Mutating a nanobody against a DUF3224 domain-containing protein

The target was a DUF3224 domain-containing protein: MSHQASGTFTVSITPVPPAEGAAADLHGRMTLSKTFHGGLTGTGEGEMLGSMGPNQSGAYVAMERVRGALDGHEGTFLLVHRGIMDRGAQDLSITVVPGSGTGALEGLVGVFHLTIADGEHRYVLDYTLPAE

The starting binder was this nanobody, numbered sequentially along the chain: EVQLVESGGGLVQPGGSLRLSCAASGFTLSDYSMSWVRQAPGKGLEWVSYINSDDGKTNYADSVKGRFTISRDNSKNTLYLQMNSLRAEDTASYYCARLDQDGPFYDVWGQGTLVTVSS

A model of the two together, with the target as the first chain:
Amino acid sequence: MSHQASGTFTVSITPVPPAEGAAADLHGRMTLSKTFHGGLTGTGEGEMLGSMGPNQSGAYVAMERVRGALDGHEGTFLLVHRGIMDRGAQDLSITVVPGSGTGALEGLVGVFHLTIADGEHRYVLDYTLPAE
Amino acid sequence: EVQLVESGGGLVQPGGSLRLSCAASGFTLSDYSMSWVRQAPGKGLEWVSYINSDDGKTNYADSVKGRFTISRDNSKNTLYLQMNSLRAEDTASYYCARLDQDGPFYDVWGQGTLVTVSS
């Protein structure tokens, strides 16, 4: 049985300086930190790799660990991100990594949808859990 | 309309100093992490420095650490880069860029200001 959890989050994304001796390319690595509110509560912490230029074009991938509760089910899970921006148009895919759920979230499968409404970061997580 | 406009570039002798400004309009500067990025003639883009929107922490590329200082004046909605002890390798067009809150992209860029370090 599929379920939806929705809410908002805040996010901070921080560029990581290149490793010593590496070329100082434009932001090969970043970290992210989120705080979730609503049906999903808790925090997200992650690492990102990306390429970005002045033409509002680029791409990123990320791995994010979420710790908290999903509709009262406590545990952790991973989100995998793939984002592409092409001259300002975004194509973003965020999915629960299969097999990553722990605690009450074991067996979690889902797709995380981001919507910007009225300047807010809003999400809908479509998910399933075993024996639901 | 969201814009970033850099100024303060010019010709300077090695060992000299310049202060670059980046005036933001159409958004509140302090709501966004901001970076300085430079491009030497014929080279790719090089990240120089950034300031975090949430806690104001700063970070610098090794090549400029100890010589450059990023700062902002929220009352003027302006980002700064103080460049001291300038070297020939600092010659570049310098851009300010706004980090998108939704992803790891710089979604607004200025036009750039040229800094030339030469005897």

Nothing was measured experimentally; all structures and binding outcomes were computational predictions.

The first design was S33D+P104N+F105L. The binder's Ser33, in CDR1, grazed target Ile13. In CDR3, Pro104 rested on target Met30, Met48 and Tyr60, and Phe105 on target Met52, Gly58, Ala59, Tyr60 and Met85. Against its parent, the starting nanobody, the variant was predicted to bind more weakly. It could not be placed reliably on the target. Losing two rings from a largely hydrophobic surface may have hurt, but no single mutation could be blamed.

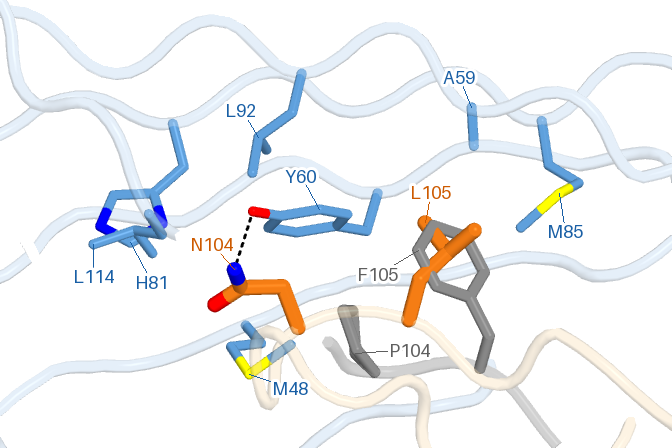
F105L and P104N near target Met48, Tyr60 and Met85, with old side chains in gray, new ones in orange and target residues in blue. Each close-up shows one of several predicted models, with close polar atoms joined by dashes; the description keeps to bonds found in a majority of the models.

P104T changed only the binder proline lying against target Met30, Met48 and Tyr60. This variant was predicted to bind less tightly than the parent. No dependable bound structure emerged. A small, polar threonine was probably a poorer match for that hydrophobic patch than the proline ring.

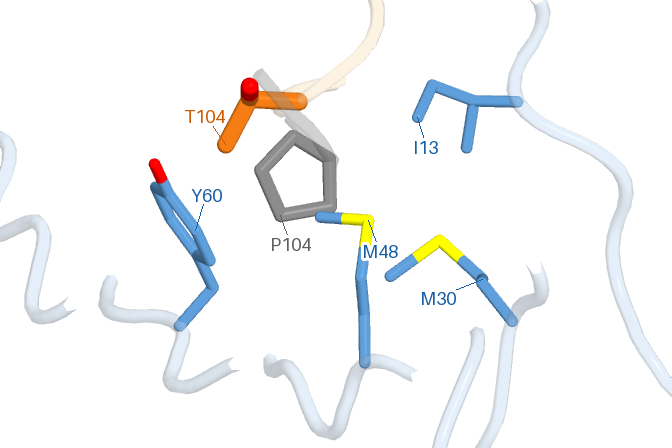
P104T with target Ile13, Met30, Met48 and Tyr60.

D54N removed the charge from a CDR2 aspartate that hydrogen-bonded to target Ser12. Here the mutation kept predicted binding steady. Asn54 only brushed target Val11 and Ser12, and binder Tyr106 lost its packing against target His27. The bond to Ser12 apparently contributed little.

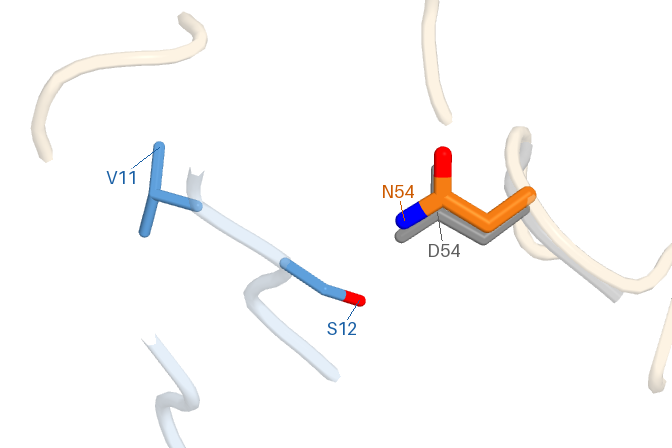
D54N beside target Val11 and Ser12.

S35Q+D54L+L99P altered all three CDRs. Binder Ser35 had slight contact with target His27, Asp54 bonded to target Ser12, and Leu99 lay against target Ile13 and Met30. Compared with the parent, the predicted result was worse, and the binding geometry was uncertain. Since position 54 had tolerated losing its bond, crowding by Gln35 or backbone strain from Pro99 seemed likelier causes, though neither was tested alone.

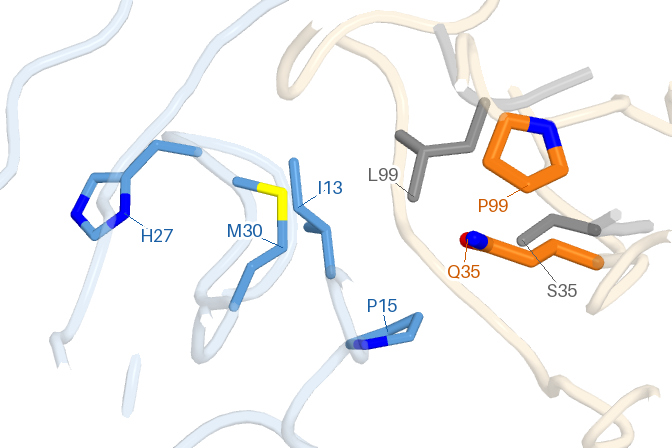
L99P and S35Q with target Ile13, Pro15, His27 and Met30.

D54H put an imidazole ring in place of the CDR2 aspartate bonded to target Ser12. Computed binding was essentially unaltered. His54 found no lasting partner. Elsewhere, binder Leu45 gained a backbone-to-backbone hydrogen bond with target Leu26 and binder Asp102 packed against target His121, while binder Tyr106 lost packing with target His27 and Met52. Position 54 again looked dispensable.

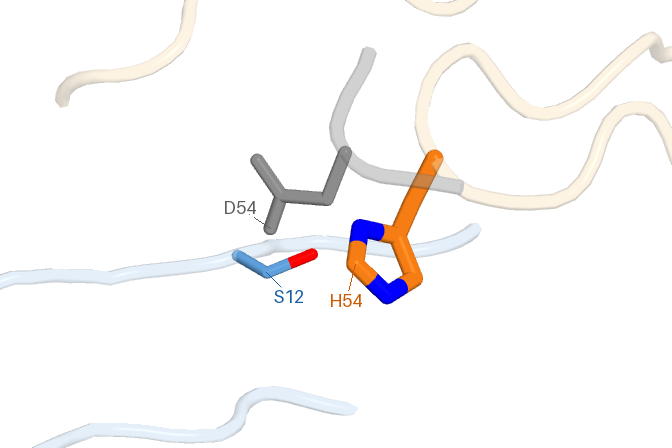
D54H next to target Ser12.

The next design was Y50K+P104V+Y106D. In CDR2, Tyr50 covered target Thr14 and Pro15. In CDR3, Pro104 sat on its hydrophobic patch, and Tyr106 touched target Leu26, His27 and Met52, with a hydrogen bond to His27. Predicted binding after these mutations was worse than that of the parent, and no convincing complex was obtained. Exchanging two aromatic rings for charges plausibly cost packing and buried groups that prefer water, but the three effects could not be separated.

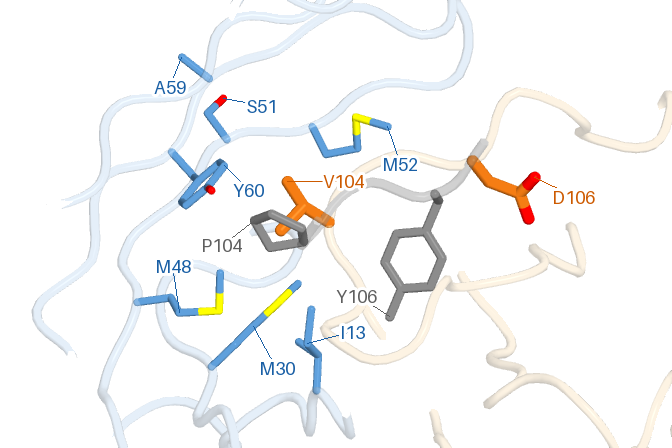
P104V and Y106D, with the variant laid onto the parent's pose, near target Met30, Met48, Met52 and Tyr60.

D100K reversed the charge of a CDR3 residue that lightly touched target Ile13 and Met85. Variant and parent were predicted to bind about the same. Lys100 leaned on target Met85 and binder Tyr106 reached target Met30, but packing was lost between binder Val37 and target Leu26 and between Tyr106 and target His27. The sign of the charge seemed unimportant here.

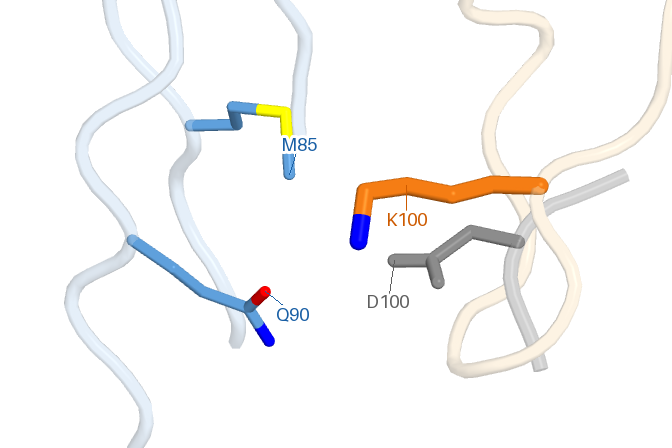
D100K with target Met85 and Gln90.

D102S+P104F changed two CDR3 residues. Asp102 had rested on target Ile116 and hydrogen-bonded to target His121, while Pro104 contacted target Met30, Met48 and Tyr60. The variant was expected to bind less tightly than the parent, and its position on the target was unresolved. The lost bond, the bulkier ring or their combination could have been responsible.

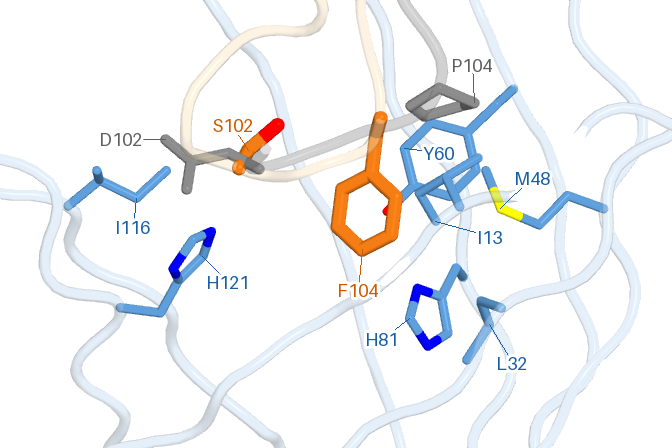
P104F and D102S among target Met48, Tyr60, Ile116 and His121.

N59I replaced a CDR2 asparagine that lay against target Pro17. Here the mutation raised predicted binding, and the design became the parent. Ile59 kept the Pro17 contact, framework Trp109 gained a hydrogen bond to the backbone of target Gly53, and binder Tyr106 lost packing with target His27. A branched hydrocarbon probably suited the nonpolar proline ring better than an amide, which must shed water to pack there.

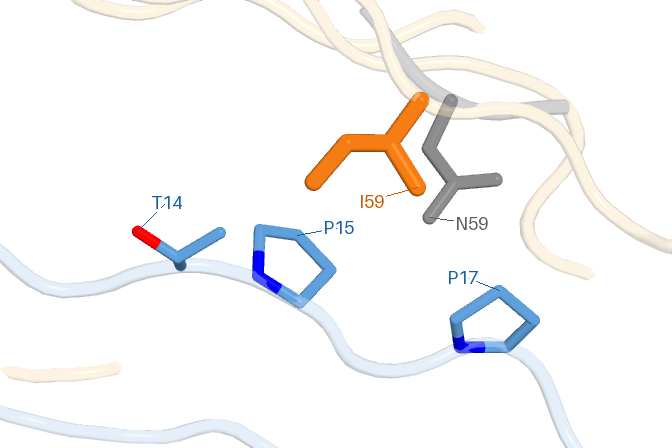
N59I beside target Thr14, Pro15 and Pro17.

D102Y+F105V+Y106F was built on the N59I parent. In that complex, binder Asp102 touched target Ile116 and bonded to target His121, Phe105 covered target Gly58, Ala59, Tyr60 and Met85, and Tyr106 met target Met30 and Met52. Set against the parent, the prediction was about equivalent. Tyr102 spread over target Gln90, Leu114 and Ile116, Val105 lost only Met85, and Phe106 kept both methionines. Among other adjustments, binder Ile59 moved from target Pro17 to Thr14. Gains may have offset losses, and the mutations were not kept.

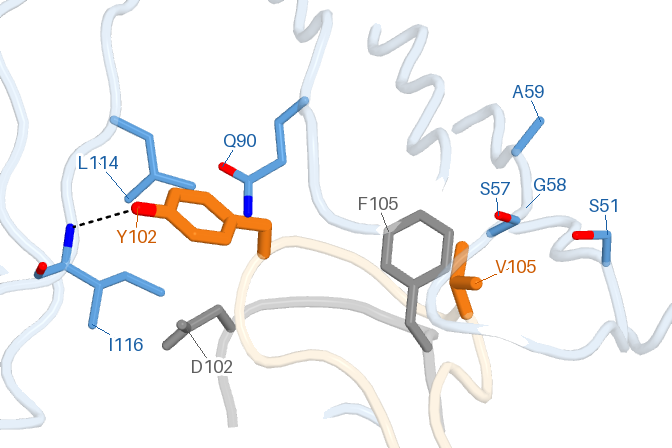
F105V and D102Y with target Gly58, Ala59, Gln90, Leu114 and Ile116.

F105G removed the CDR3 side chain covering target Gly58, Ala59, Tyr60 and Met85. Computed binding was far weaker than the parent's, with no trustworthy placement on the target. Valine had preserved some hydrophobic bulk here, whereas glycine offered none and probably loosened the loop too.

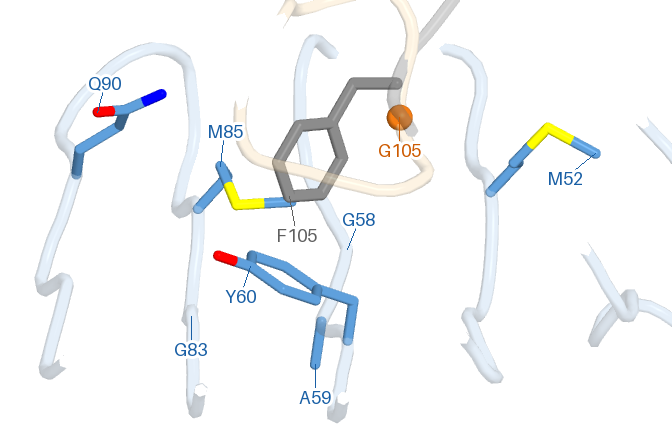
F105G near target Met52, Gly58, Ala59, Tyr60 and Met85.

Y50F+L99Q changed two binder residues around target Ile13. In the parent, Tyr50 bonded to its backbone and lay on target Thr14 and Pro15, while Leu99 packed against it. Predicted binding after this pair was better than that of the parent, and both mutations were carried forward with N59I. Phe50 retained the ring contacts, and Gln99 both touched Ile13 and hydrogen-bonded to its backbone. The glutamine seemed to take over the role of the lost hydroxyl, although neither mutation could be credited alone.

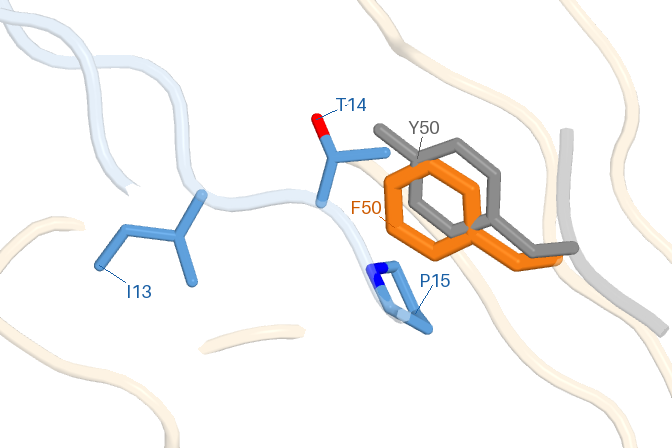
Y50F with target Ile13, Thr14 and Pro15.

N52D added a charge to a CDR2 residue that skimmed target Ser12 and Thr14. The variant and its parent were predicted to bind alike. Asp52 made only a faint contact with Ser12, suggesting that it stayed largely in water at the rim of the interface.

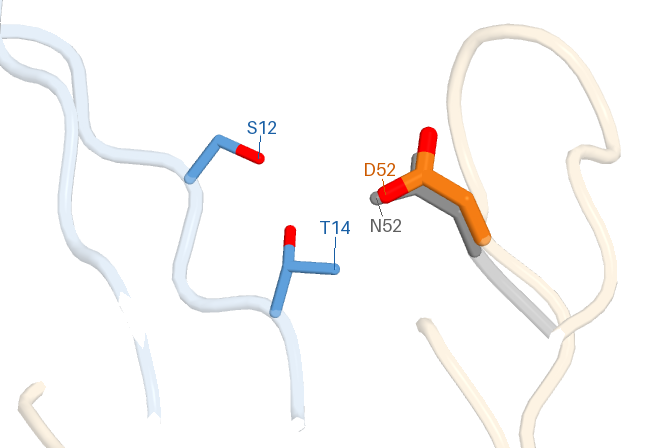
N52D beside target Ser12 and Thr14.

P104F, now on its own, replaced the CDR3 proline on target Met30, Met48 and Tyr60. The variant was modelled as binding about as tightly as the parent. Phe104 reached target Ile13, Met48, Tyr60, His81 and Leu92, while binder Ala61 gained target Pro18 and binder Phe105 gained target Gln90. A large hydrophobic ring could evidently fit in this background, but the wider contact brought no predicted benefit, and proline stayed.

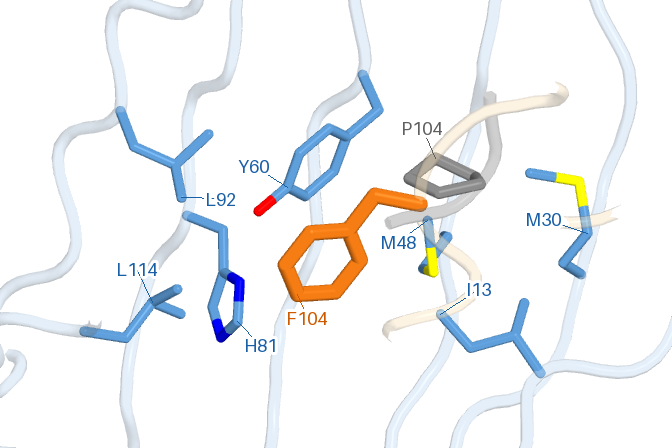
P104F among target Ile13, Met30, Met48, Tyr60, His81 and Leu92.

I59F enlarged the CDR2 isoleucine resting on target Pro17. Here the mutation lowered predicted binding. Phe59 contacted target Thr14 instead of Pro17. Taken with N59I, this suggested that the position needed a nonpolar side chain compact enough to remain on the proline.

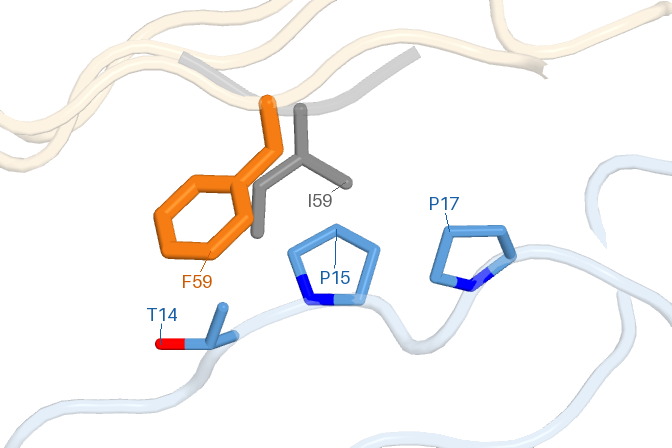
I59F with target Thr14, Pro15 and Pro17.

D102I+G103I+P104T rewrote the middle of CDR3. Asp102 had touched target Ile116, Gly103 had grazed target Ile13, and Pro104 had covered target Met30, Met48 and Tyr60. Relative to the parent, the predicted result was better, and all three mutations were kept. The binder shifted on the target. Ile102 stayed on Ile116 and bonded through its backbone to target His121, Ile103 reached target Tyr60, Leu92 and Leu114, and Thr104 lay on target Met85. Binder Phe105 left target Gly58, Ala59 and Met85 for Met30 and Met48. P104T alone had been unfavorable, so threonine was perhaps acceptable now because Ile103 and Phe105 covered the proline's former patch. The gain belonged to the combination.

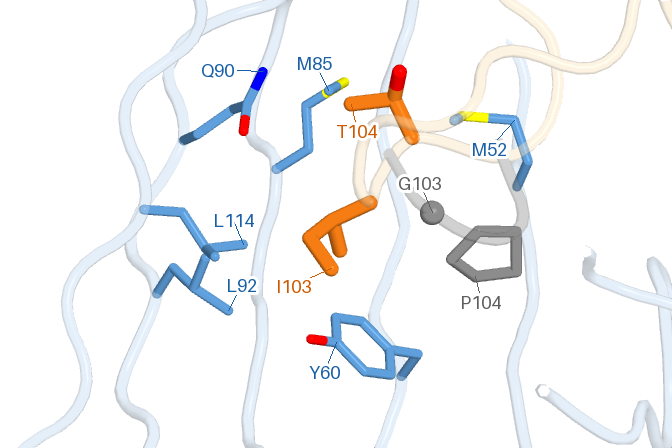
P104T and G103I, with the old binder laid onto the new pose, near target Tyr60, Met85, Leu92 and Leu114.

T104L changed the CDR3 threonine that now sat on target Met85. Computed binding was tighter, and this design became the parent. Leu104 kept Met85 and extended across target Gln56, Ser57 and Gly58. Binder Phe105 added target Gly28, the backbone of binder Asp107 bonded to Gln56, and binder Trp109 met target Met52. The longer, nonpolar leucine probably filled a surface that threonine could not span.

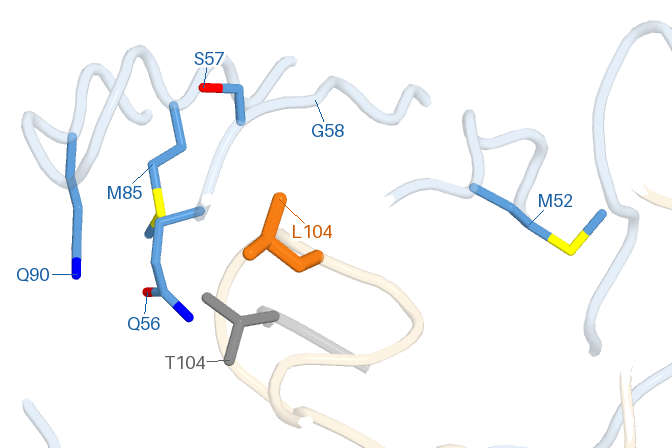
T104L with target Gln56, Ser57, Gly58 and Met85.

Q101R replaced a CDR3 glutamine in marginal contact with target Ile116 and His121. Predicted binding after this mutation was far worse than that of the parent. Arg101 lay against His121 and bonded to the backbone of target Gly119, and binder Phe105 gained target Met52. However, binder Ile103 lost target Gly83 and Ile84, and binder Leu45 lost Met52. Arginine may have pulled the loop out of its fit, though these contacts did not fully explain so large a drop.

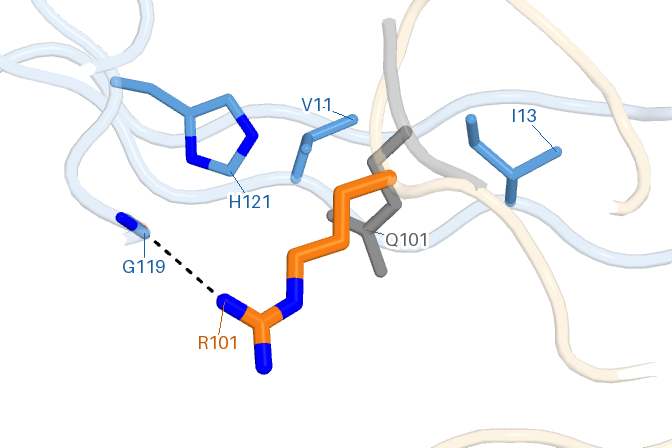
Q101R near target Val11, Ile13, Gly119 and His121.

The best design overall was the T104L variant, which differed from the start by Y50F+N59I+L99Q+D102I+G103I+P104L. It was predicted to bind far better than the starting nanobody, with moderate confidence in the modelled interface. Its sequence was: EVQLVESGGGLVQPGGSLRLSCAASGFTLSDYSMSWVRQAPGKGLEWVSFINSDDGKTIYADSVKGRFTISRDNSKNTLYLQMNSLRAEDTASYYCARQDQIILFYDVWGQGTLVTVSS

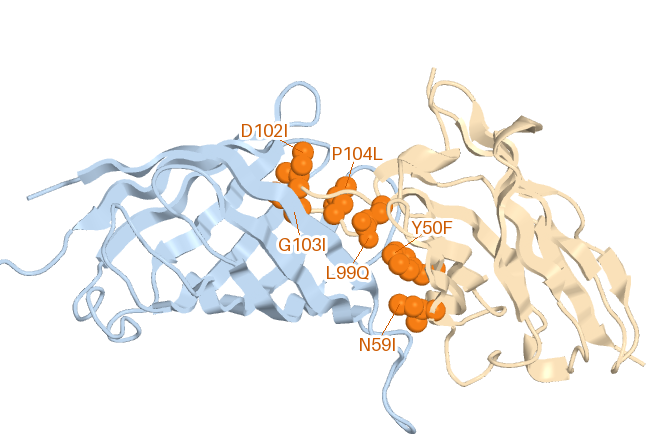
The whole final complex, with the target in pale blue, the binder in pale orange and the side chains that differ from the start as orange spheres.

The predictions favored a binder with a hydrophobic run in CDR3 laid across the target's strands. Binder Ile102 sat on target Ile116, Ile103 among target Tyr60, Met85 and Leu92, and Leu104 over target Gln56 to Gly58 and Met85. The aromatic Phe105 covered target Met30 and Met48, and Tyr106 met target Met30 and Met52. Framework Leu45 and Trp109 added cover around Met52. At a second patch, target Thr14 to Pro18, the predictions favored the rings of binder Trp47 and Phe50 with a compact aliphatic residue at 59. The hydrogen bonds involved backbone atoms, linking binder Gln99 to target Ile13, Asp107 to target Gln56, and Trp109 to target Gly53.

The mutations tried at binder positions 52, 54 and 100 offered no predicted gain. The predictions argued against glycine at 105, arginine at 101, phenylalanine at 59 and, less certainly, charges in place of the rings at 50 and 106. They also disfavored a small polar residue at 104 unless its neighbors changed with it, and even then they preferred leucine.